# An antibody Fv against the helices and loop of a DUF465 protein

The surface covered by this antibody Fv belongs to a DUF465 domain-containing protein from Rhodobacterales. It combines two helical stretches, where valines and leucines lie among charged side chains, with a largely polar loop. Structures and binding effects alike are computed by a model, not measured.

Target sequence, possibly one domain of the protein: MLTLDATSGKSTKPVKSSENMTKNDVLRVKLEVLKREHRDLDDAIAALQEKPAPDPLTVRRLKKQKLSLKDRISVLEDQLTPDIIA

Starting Fv: VH: QVQLVESGGGVVRPGRSLRLSCAASGFTFSNFNMNWVRQAPGKGLEWVAYINLDGGQKYYRDSVKGRFTISRDDSKNTLYLQMNSLRTEDTAVYYCARDPLQKRDGILERSDGGVWGLGTTVTVSS VL: DIVMTQSPLSLSVTPGEPASISCRSSQSVEEIPGLFVLDWYLQKPGHSPQLLIYLEMIRSSGVPDRFSGSGSGTEYTLKISRVEAEDVGVYYCMQILESPRTFGQGTKLEIK

Residues are numbered sequentially along each chain, not by an antibody convention. Each trial makes substitutions in the complementarity-determining regions (CDRs) of the best design so far, called the incumbent. The starting Fv cannot be placed on the target with confidence, so its contacts are unknown.

## 1. Light-chain E31S + I58F

A small hydroxyl replaces an acid in CDR-L1, and an aromatic ring replaces a branched side chain in CDR-L2. Predicted affinity goes down, and the starting Fv remains the incumbent. The variant's placement is also uncertain, so no contact explains the decline.

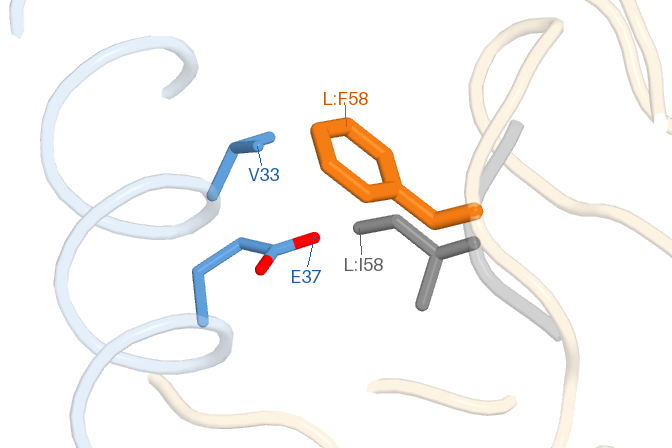
Light-chain I58F near target V33 and E37, with the old binder overlaid on the new pose, the old side chain gray, the new one orange and target residues blue. Each close-up shows one of several predicted models, with close polar atoms joined by dashes; some don't hold up in repeat predictions, and the text doesn't count them.

## 2. Heavy-chain L53V + light-chain L97Y

One leucine shortens to valine in CDR-H2, while another becomes a larger, more polar tyrosine in CDR-L3. In predicted binding, the variant underperforms the incumbent and is set aside. Its pose is unresolved, and neither substitution can be blamed individually.

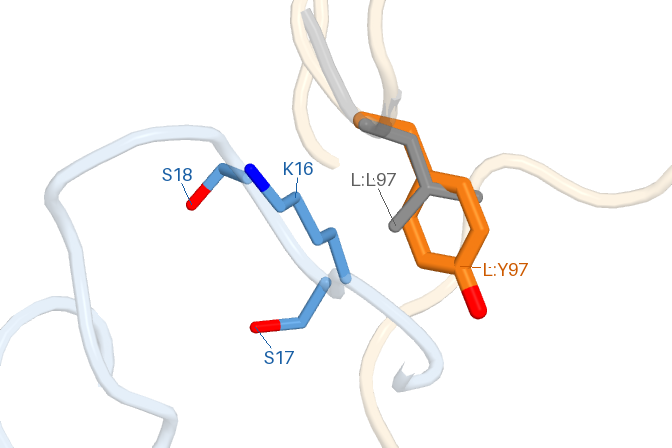
Light-chain L97Y near target K16, S17 and S18, with the old binder overlaid on the new pose.

## 3. Heavy-chain L101W

A CDR-H3 leucine, its partners undetermined, becomes tryptophan. With this substitution, the target is expected to find the Fv a looser partner, so leucine stays. The rigid indole may be too bulky here, although there is no reliable pose against which to check that inference.

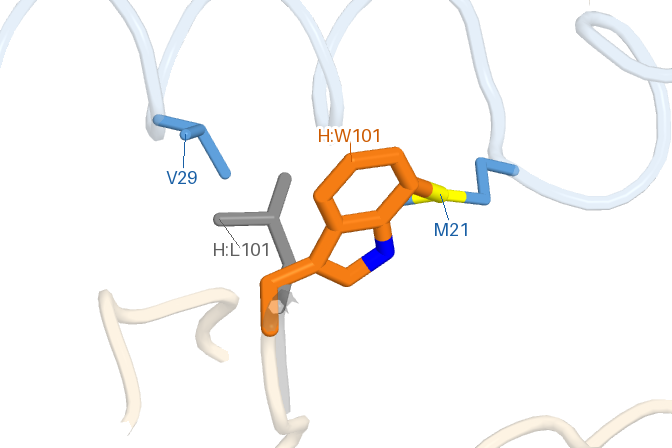
Heavy-chain L101W near target M21 and V29, with the old binder overlaid on the new pose.

## 4. Heavy-chain D54H + heavy-chain L108I + light-chain E31Y

Acids in CDR-H2 and CDR-L1 give way to rings, and a CDR-H3 leucine becomes its isomer. According to the structural model, the combination decreases binding, and the incumbent stands. The complex remains too poorly defined to suggest a cause.

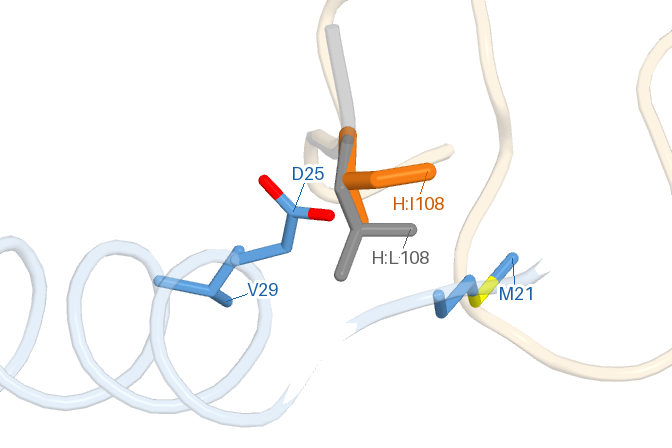
Heavy-chain L108I near target M21, D25 and V29, with the old binder overlaid on the new pose.

## 5. Heavy-chain R110N + light-chain E31D + light-chain I58Y

CDR-H3 loses a positive charge, the CDR-L1 acid shortens, and CDR-L2 takes a tyrosine. The modelled association is weaker than the incumbent's, and nothing is carried forward. Both variants with a ring at light-chain position 58 fare worse, but both also alter light-chain E31, and neither has a dependable pose.

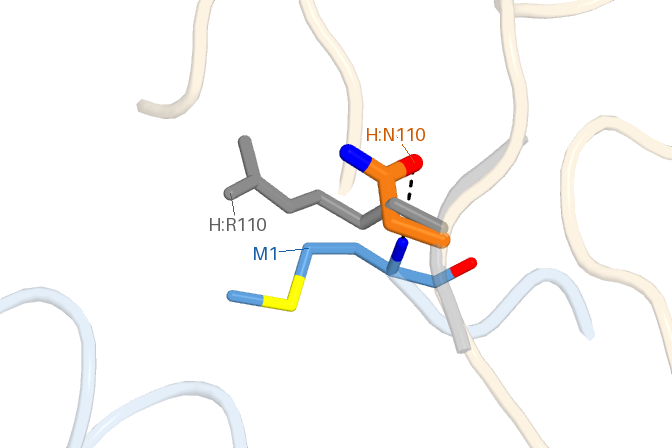
Heavy-chain R110N near target M1, with the old binder overlaid on the new pose.

## 6. Light-chain I32A

A CDR-L1 isoleucine with no assignable contacts is trimmed to a methyl group. Predicted affinity goes up, and the variant becomes the incumbent.

The Fv now takes a defined pose, with light-chain A32 resting against target K23 in the first helical stretch. Lysine offers a hydrocarbon stem as well as a charge, so it can accommodate a nonpolar neighbour. Alanine probably allows a close approach that the bulkier isoleucine hinders.

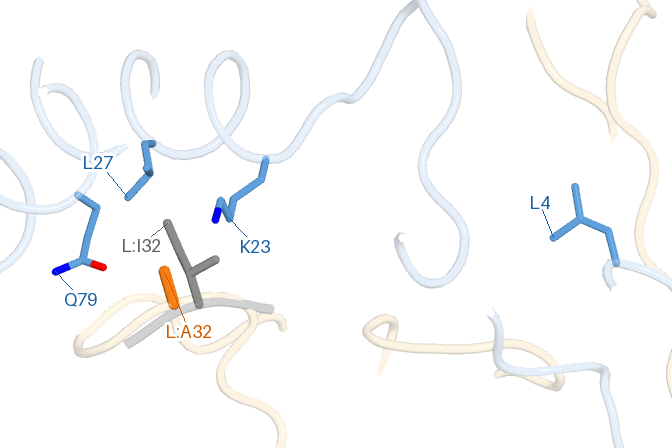
Light-chain I32A with target L4, K23, L27 and Q79.

## 7. Heavy-chain R110K + light-chain E31Y + light-chain E98T

Heavy-chain R110 lies against target V33, near the like charge of target R36. Light-chain E31 touches target K23, while light-chain E98, in CDR-L3, has no consistent partner. The variant's computed binding parallels that of the incumbent, which is retained.

The lysine keeps both the packing and the potential repulsion. The tyrosine meets target L4, T22 and K23 and hydrogen-bonds to the backbone of target M21 and K23, while the threonine stays unengaged. The pose shifts, adding contacts elsewhere but breaking the hydrogen bond from the light-chain G34 backbone to target K30. Gains and losses may cancel.

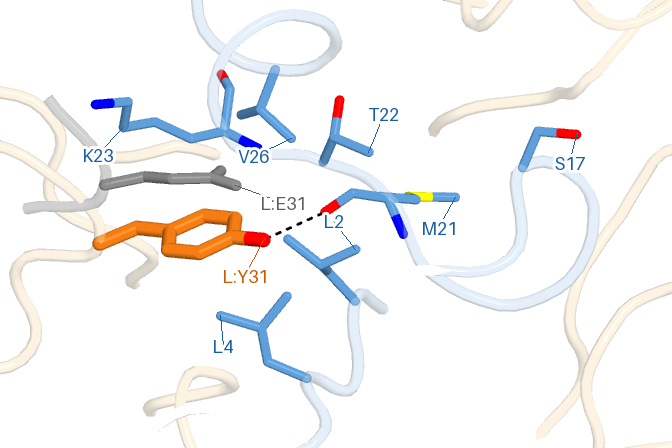
Light-chain E31Y with target residues including L4, M21, T22 and K23.

## 8. Heavy-chain G56S + light-chain I96T

Neither the CDR-H2 glycine nor the CDR-L3 isoleucine makes lasting contact with the target. With both replaced, the target is predicted to find the Fv a tighter partner, and the pair is carried forward.

The new residues make no lasting contact either. The pose shifts, however, bringing heavy-chain R110 against target V29 and letting the light-chain P33 backbone hydrogen-bond to target Q79. The benefit is probably indirect, perhaps through loop shape, and cannot be assigned to either substitution alone.

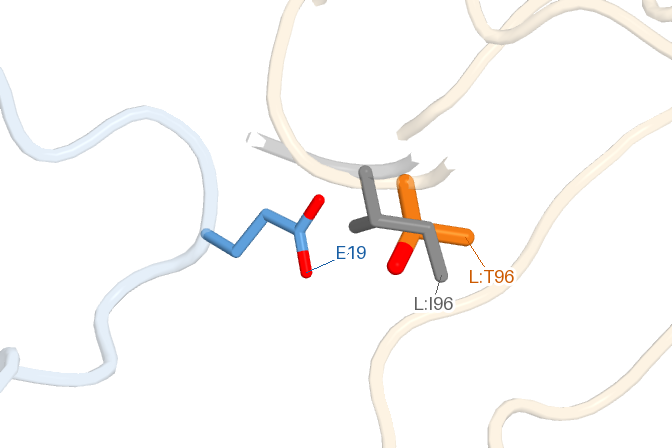
Light-chain I96T with target E19.

## 9. Heavy-chain N52T

This CDR-H2 asparagine only grazes N20 in the target's loop. According to the model, threonine leaves binding unaffected, and the incumbent stays. Threonine grazes the same residue, while the hydrogen bond between light-chain P33 and target Q79 disappears. So marginal a position apparently accepts either small polar side chain.

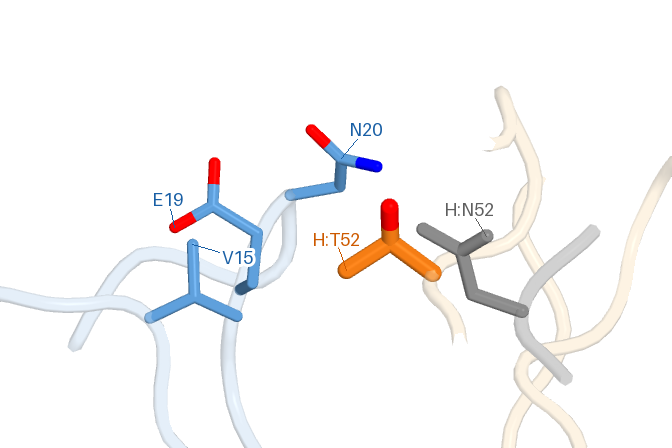
Heavy-chain N52T with target V15, E19 and N20.

## 10. Light-chain V37Y

This CDR-L1 valine has no persistent partner on the target. In the tyrosine variant, the modelled association is stronger, making it the new incumbent.

Light-chain Y37 reaches target V26, although light-chain L35 loses its contact with target K30. The longer side chain plausibly spans a gap that valine leaves open, covering nonpolar surface on the helix.

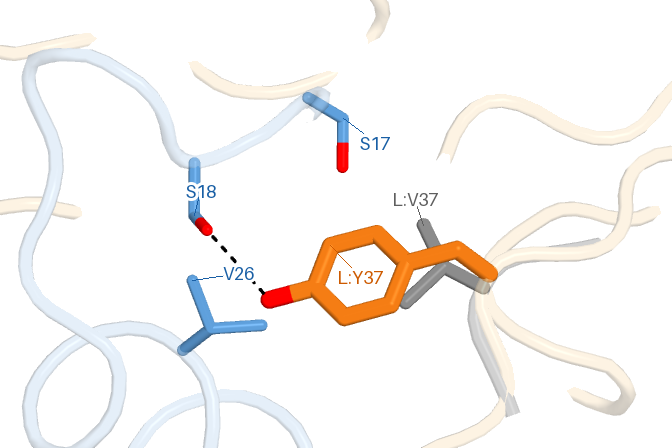
Light-chain V37Y near target S17, S18 and V26, with the old binder overlaid on the new pose.

## 11. Heavy-chain N33Q

A CDR-H1 asparagine that brushes target S17 and M21 is lengthened by one methylene. Predicted affinity is flat, and the substitution is not kept. Glutamine settles against target M21, but the extra contact may only repay the cost of ordering a more flexible side chain.

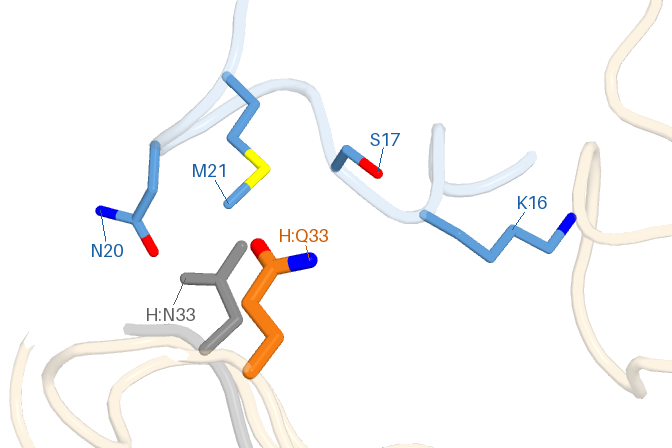
Heavy-chain N33Q with target K16, S17, N20 and M21.

## 12. Light-chain G34N + Y37G

In CDR-L1, the backbone of G34 hydrogen-bonds to target K30, and the ring of Y37 covers target V26. In predicted binding, the variant underperforms the incumbent by a wide margin and is discarded.

The asparagine keeps the backbone bond, adds a hydrogen bond to target R72 and touches target V75. The new glycine loses hold of the target, and the shifted pose lacks both the salt bridge from light-chain E31 to target K16 and the hydrogen bond from the light-chain L55 backbone to target K30. Given trial 10, removal of the ring is the likelier cause, perhaps compounded by glycine's flexibility, but this pair does not isolate it.

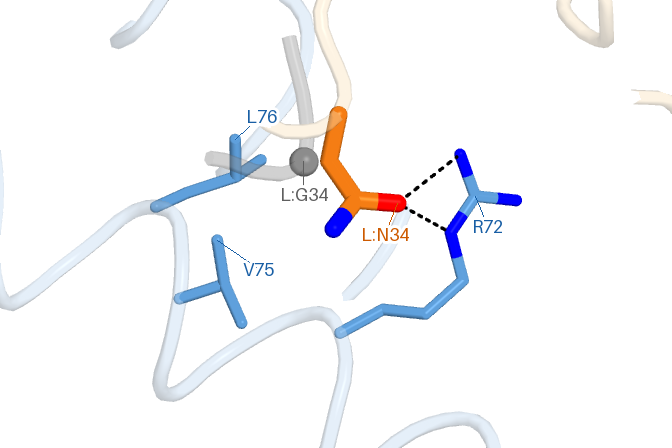
Light-chain G34N with target R72, V75 and L76.

## 13. Light-chain P33S

This CDR-L1 proline leans on target Q79 and hydrogen-bonds to it through the backbone. With serine in its place, the target is expected to find the Fv an unchanged partner, so proline remains.

Serine only skims target V75, L76 and Q79. Meanwhile light-chain A32 meets target Q79, and heavy-chain Y50 gains packing and a hydrogen bond with target S18, which may compensate.

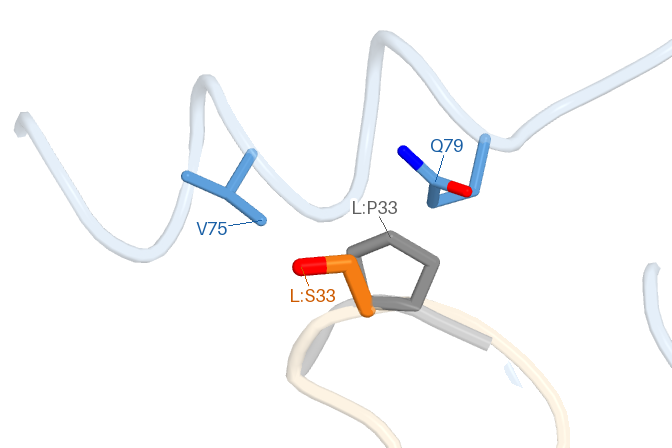
Light-chain P33S with target V75 and Q79.

## 14. Heavy-chain L108I + light-chain G34Q + light-chain R101W

Heavy-chain L108 lies across target M21, D25, V26 and V29. Light-chain G34 has its backbone bond to target K30, and light-chain R101, in CDR-L3, scarcely reaches target S17. According to the structural model, the combination increases binding, and all three substitutions enter the incumbent.

The isoleucine retains only target M21 and D25, while heavy-chain L101 takes up target V26. The glutamine preserves the backbone bond, hydrogen-bonds to target R72 and lies along target V75 and L76. The tryptophan rests on target K16, whose salt bridge passes from light-chain E31 to heavy-chain D99. Light-chain E31 now hydrogen-bonds to target S17.

An indole should suit a neighbouring lysine better than a positively charged arginine does, but this trial alone cannot divide the credit.

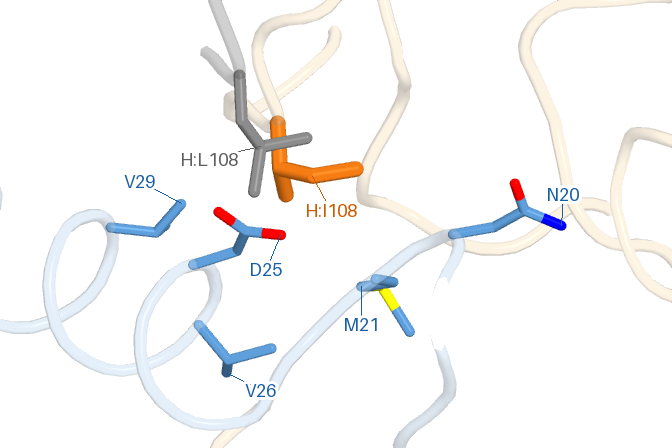
Heavy-chain L108I with target N20, M21, D25, V26 and V29.

## 15. Heavy-chain N33V

The CDR-H1 asparagine now lightly touches target K16 and M21. In the valine variant, the computed association is weaker than in the incumbent, so asparagine stays.

Valine finds no regular partner, and the pose moves. Contacts form with target N20 and V29, but heavy-chain Y59 leaves target P14, heavy-chain L101 leaves target V26, and light-chain A32 leaves target K23. Since glutamine is tolerated in trial 11, an amide here may support the surrounding loops in a way that a branched hydrocarbon cannot.

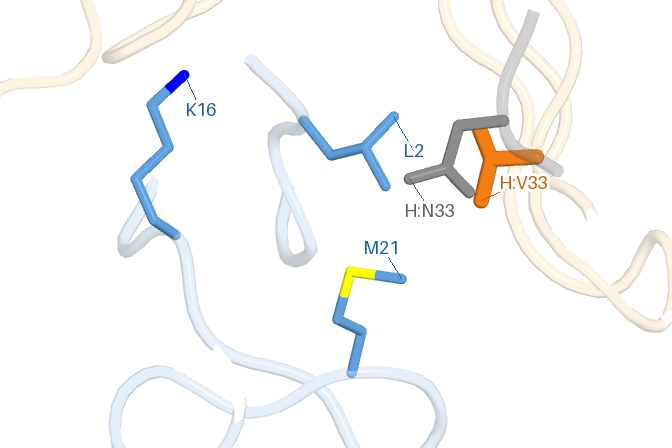
Heavy-chain N33V with target L2, K16 and M21.

## 16. Light-chain P33H

The CDR-L1 proline, still resting on target Q79 and hydrogen-bonded to it, becomes histidine. Predicted affinity is flat, and the incumbent holds.

Histidine keeps the backbone bond and leans on target V75. Nearby contacts rearrange: light-chain Y37 replaces heavy-chain L101 against target V26, for example. With serine also tolerated, this position seems to have little need for proline's rigidity.

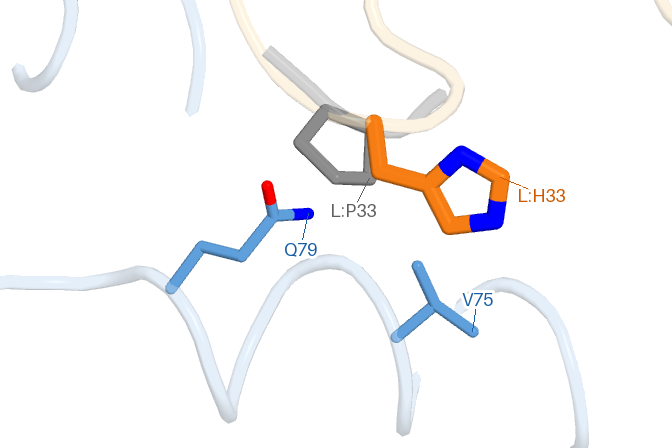
Light-chain P33H with target V75 and Q79.

## 17. Light-chain Q34G

This substitution removes the CDR-L1 side chain that hydrogen-bonds to target R72 and covers target V75 and L76. The variant's predicted binding parallels that of the incumbent, which keeps its glutamine.

Glycine retains only the backbone bond to target K30. Elsewhere, target K13 trades its salt bridge with light-chain E98 for one with light-chain D1, and heavy-chain L53 meets target N20. The glutamine's contacts appear dispensable, suggesting that the gain in trial 14 owes more to one or both of the other substitutions.

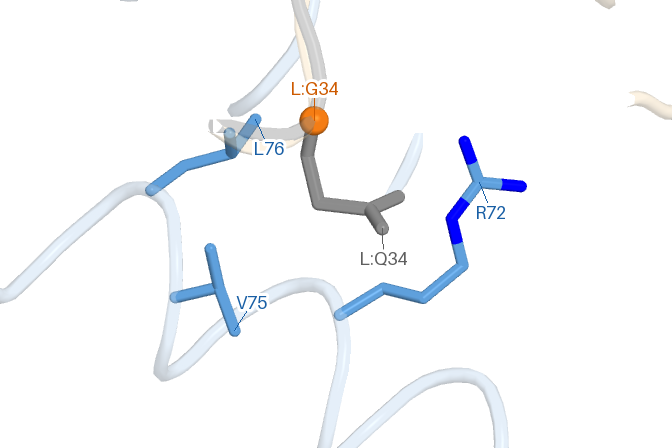
Light-chain Q34G with target R72, V75 and L76.

## 18. Light-chain L97Q

This CDR-L3 leucine shares a backbone-to-backbone hydrogen bond with target K16. With glutamine here, the target is predicted to find the Fv neither a tighter nor a looser partner, and leucine is retained.

Glutamine makes only glancing contact with target P14, V15 and K16, while light-chain Q34 gains packing against target R72. The lost hydrogen bond may be worth little or be offset elsewhere.

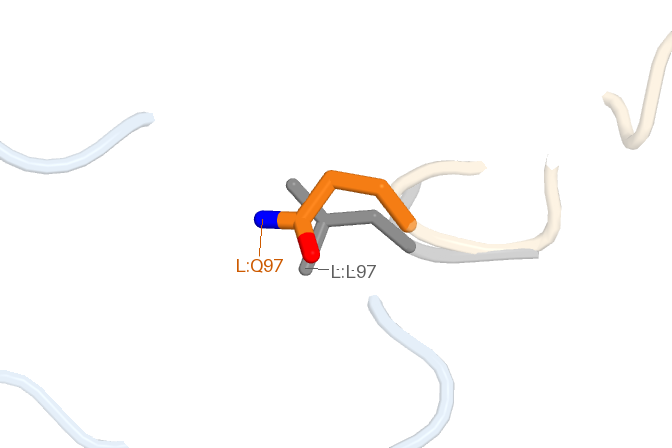
Light-chain L97Q, with no target residue near enough to be drawn.

## The final design and the target's preferences

The best design is the incumbent from trial 14, which ranks far above the start in predicted binding and has a confidently modelled interface. It carries heavy-chain G56S + L108I and light-chain I32A + G34Q + V37Y + I96T + R101W.

Final Fv: VH: QVQLVESGGGVVRPGRSLRLSCAASGFTFSNFNMNWVRQAPGKGLEWVAYINLDGSQKYYRDSVKGRFTISRDDSKNTLYLQMNSLRTEDTAVYYCARDPLQKRDGIIERSDGGVWGLGTTVTVSS VL: DIVMTQSPLSLSVTPGEPASISCRSSQSVEEAPQLFYLDWYLQKPGHSPQLLIYLEMIRSSGVPDRFSGSGSGTEYTLKISRVEAEDVGVYYCMQTLESPWTFGQGTKLEIK

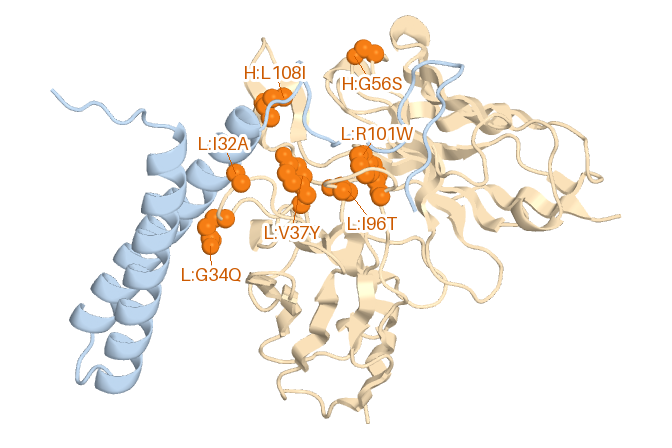
The final complex, with the target pale blue, the binder pale orange and side chains that differ from the start as orange spheres.

On and beside the helices, the predictions favor nonpolar packing bordered by complementary charge. Heavy-chain L101 and I108 cover target M21, light-chain L35 and L55 meet target V26, and light-chain M57 and I58 meet target V33. Light-chain E56 forms salt bridges with target K30 and R72, linking both helical stretches.

Along the target's loop, they favor aromatic rings and acids. Target K16 is flanked by heavy-chain Y50, light-chain W101 and, in this final pose, light-chain Y37, with heavy-chain D99 supplying the countercharge. Light-chain E98 pairs with target K13, while heavy-chain D54 and Q57 hydrogen-bond to target N20 and S18, respectively. Most of these contacts are not tested individually.

The clearest predicted preferences are for a small side chain at light-chain position 32 and tyrosine at light-chain position 37, whereas light-chain positions 33 and 34 tolerate varied side chains. The predictions argue against tryptophan at heavy-chain position 101, valine in place of the amide at heavy-chain position 33 and, most strongly, light-chain G34N + Y37G.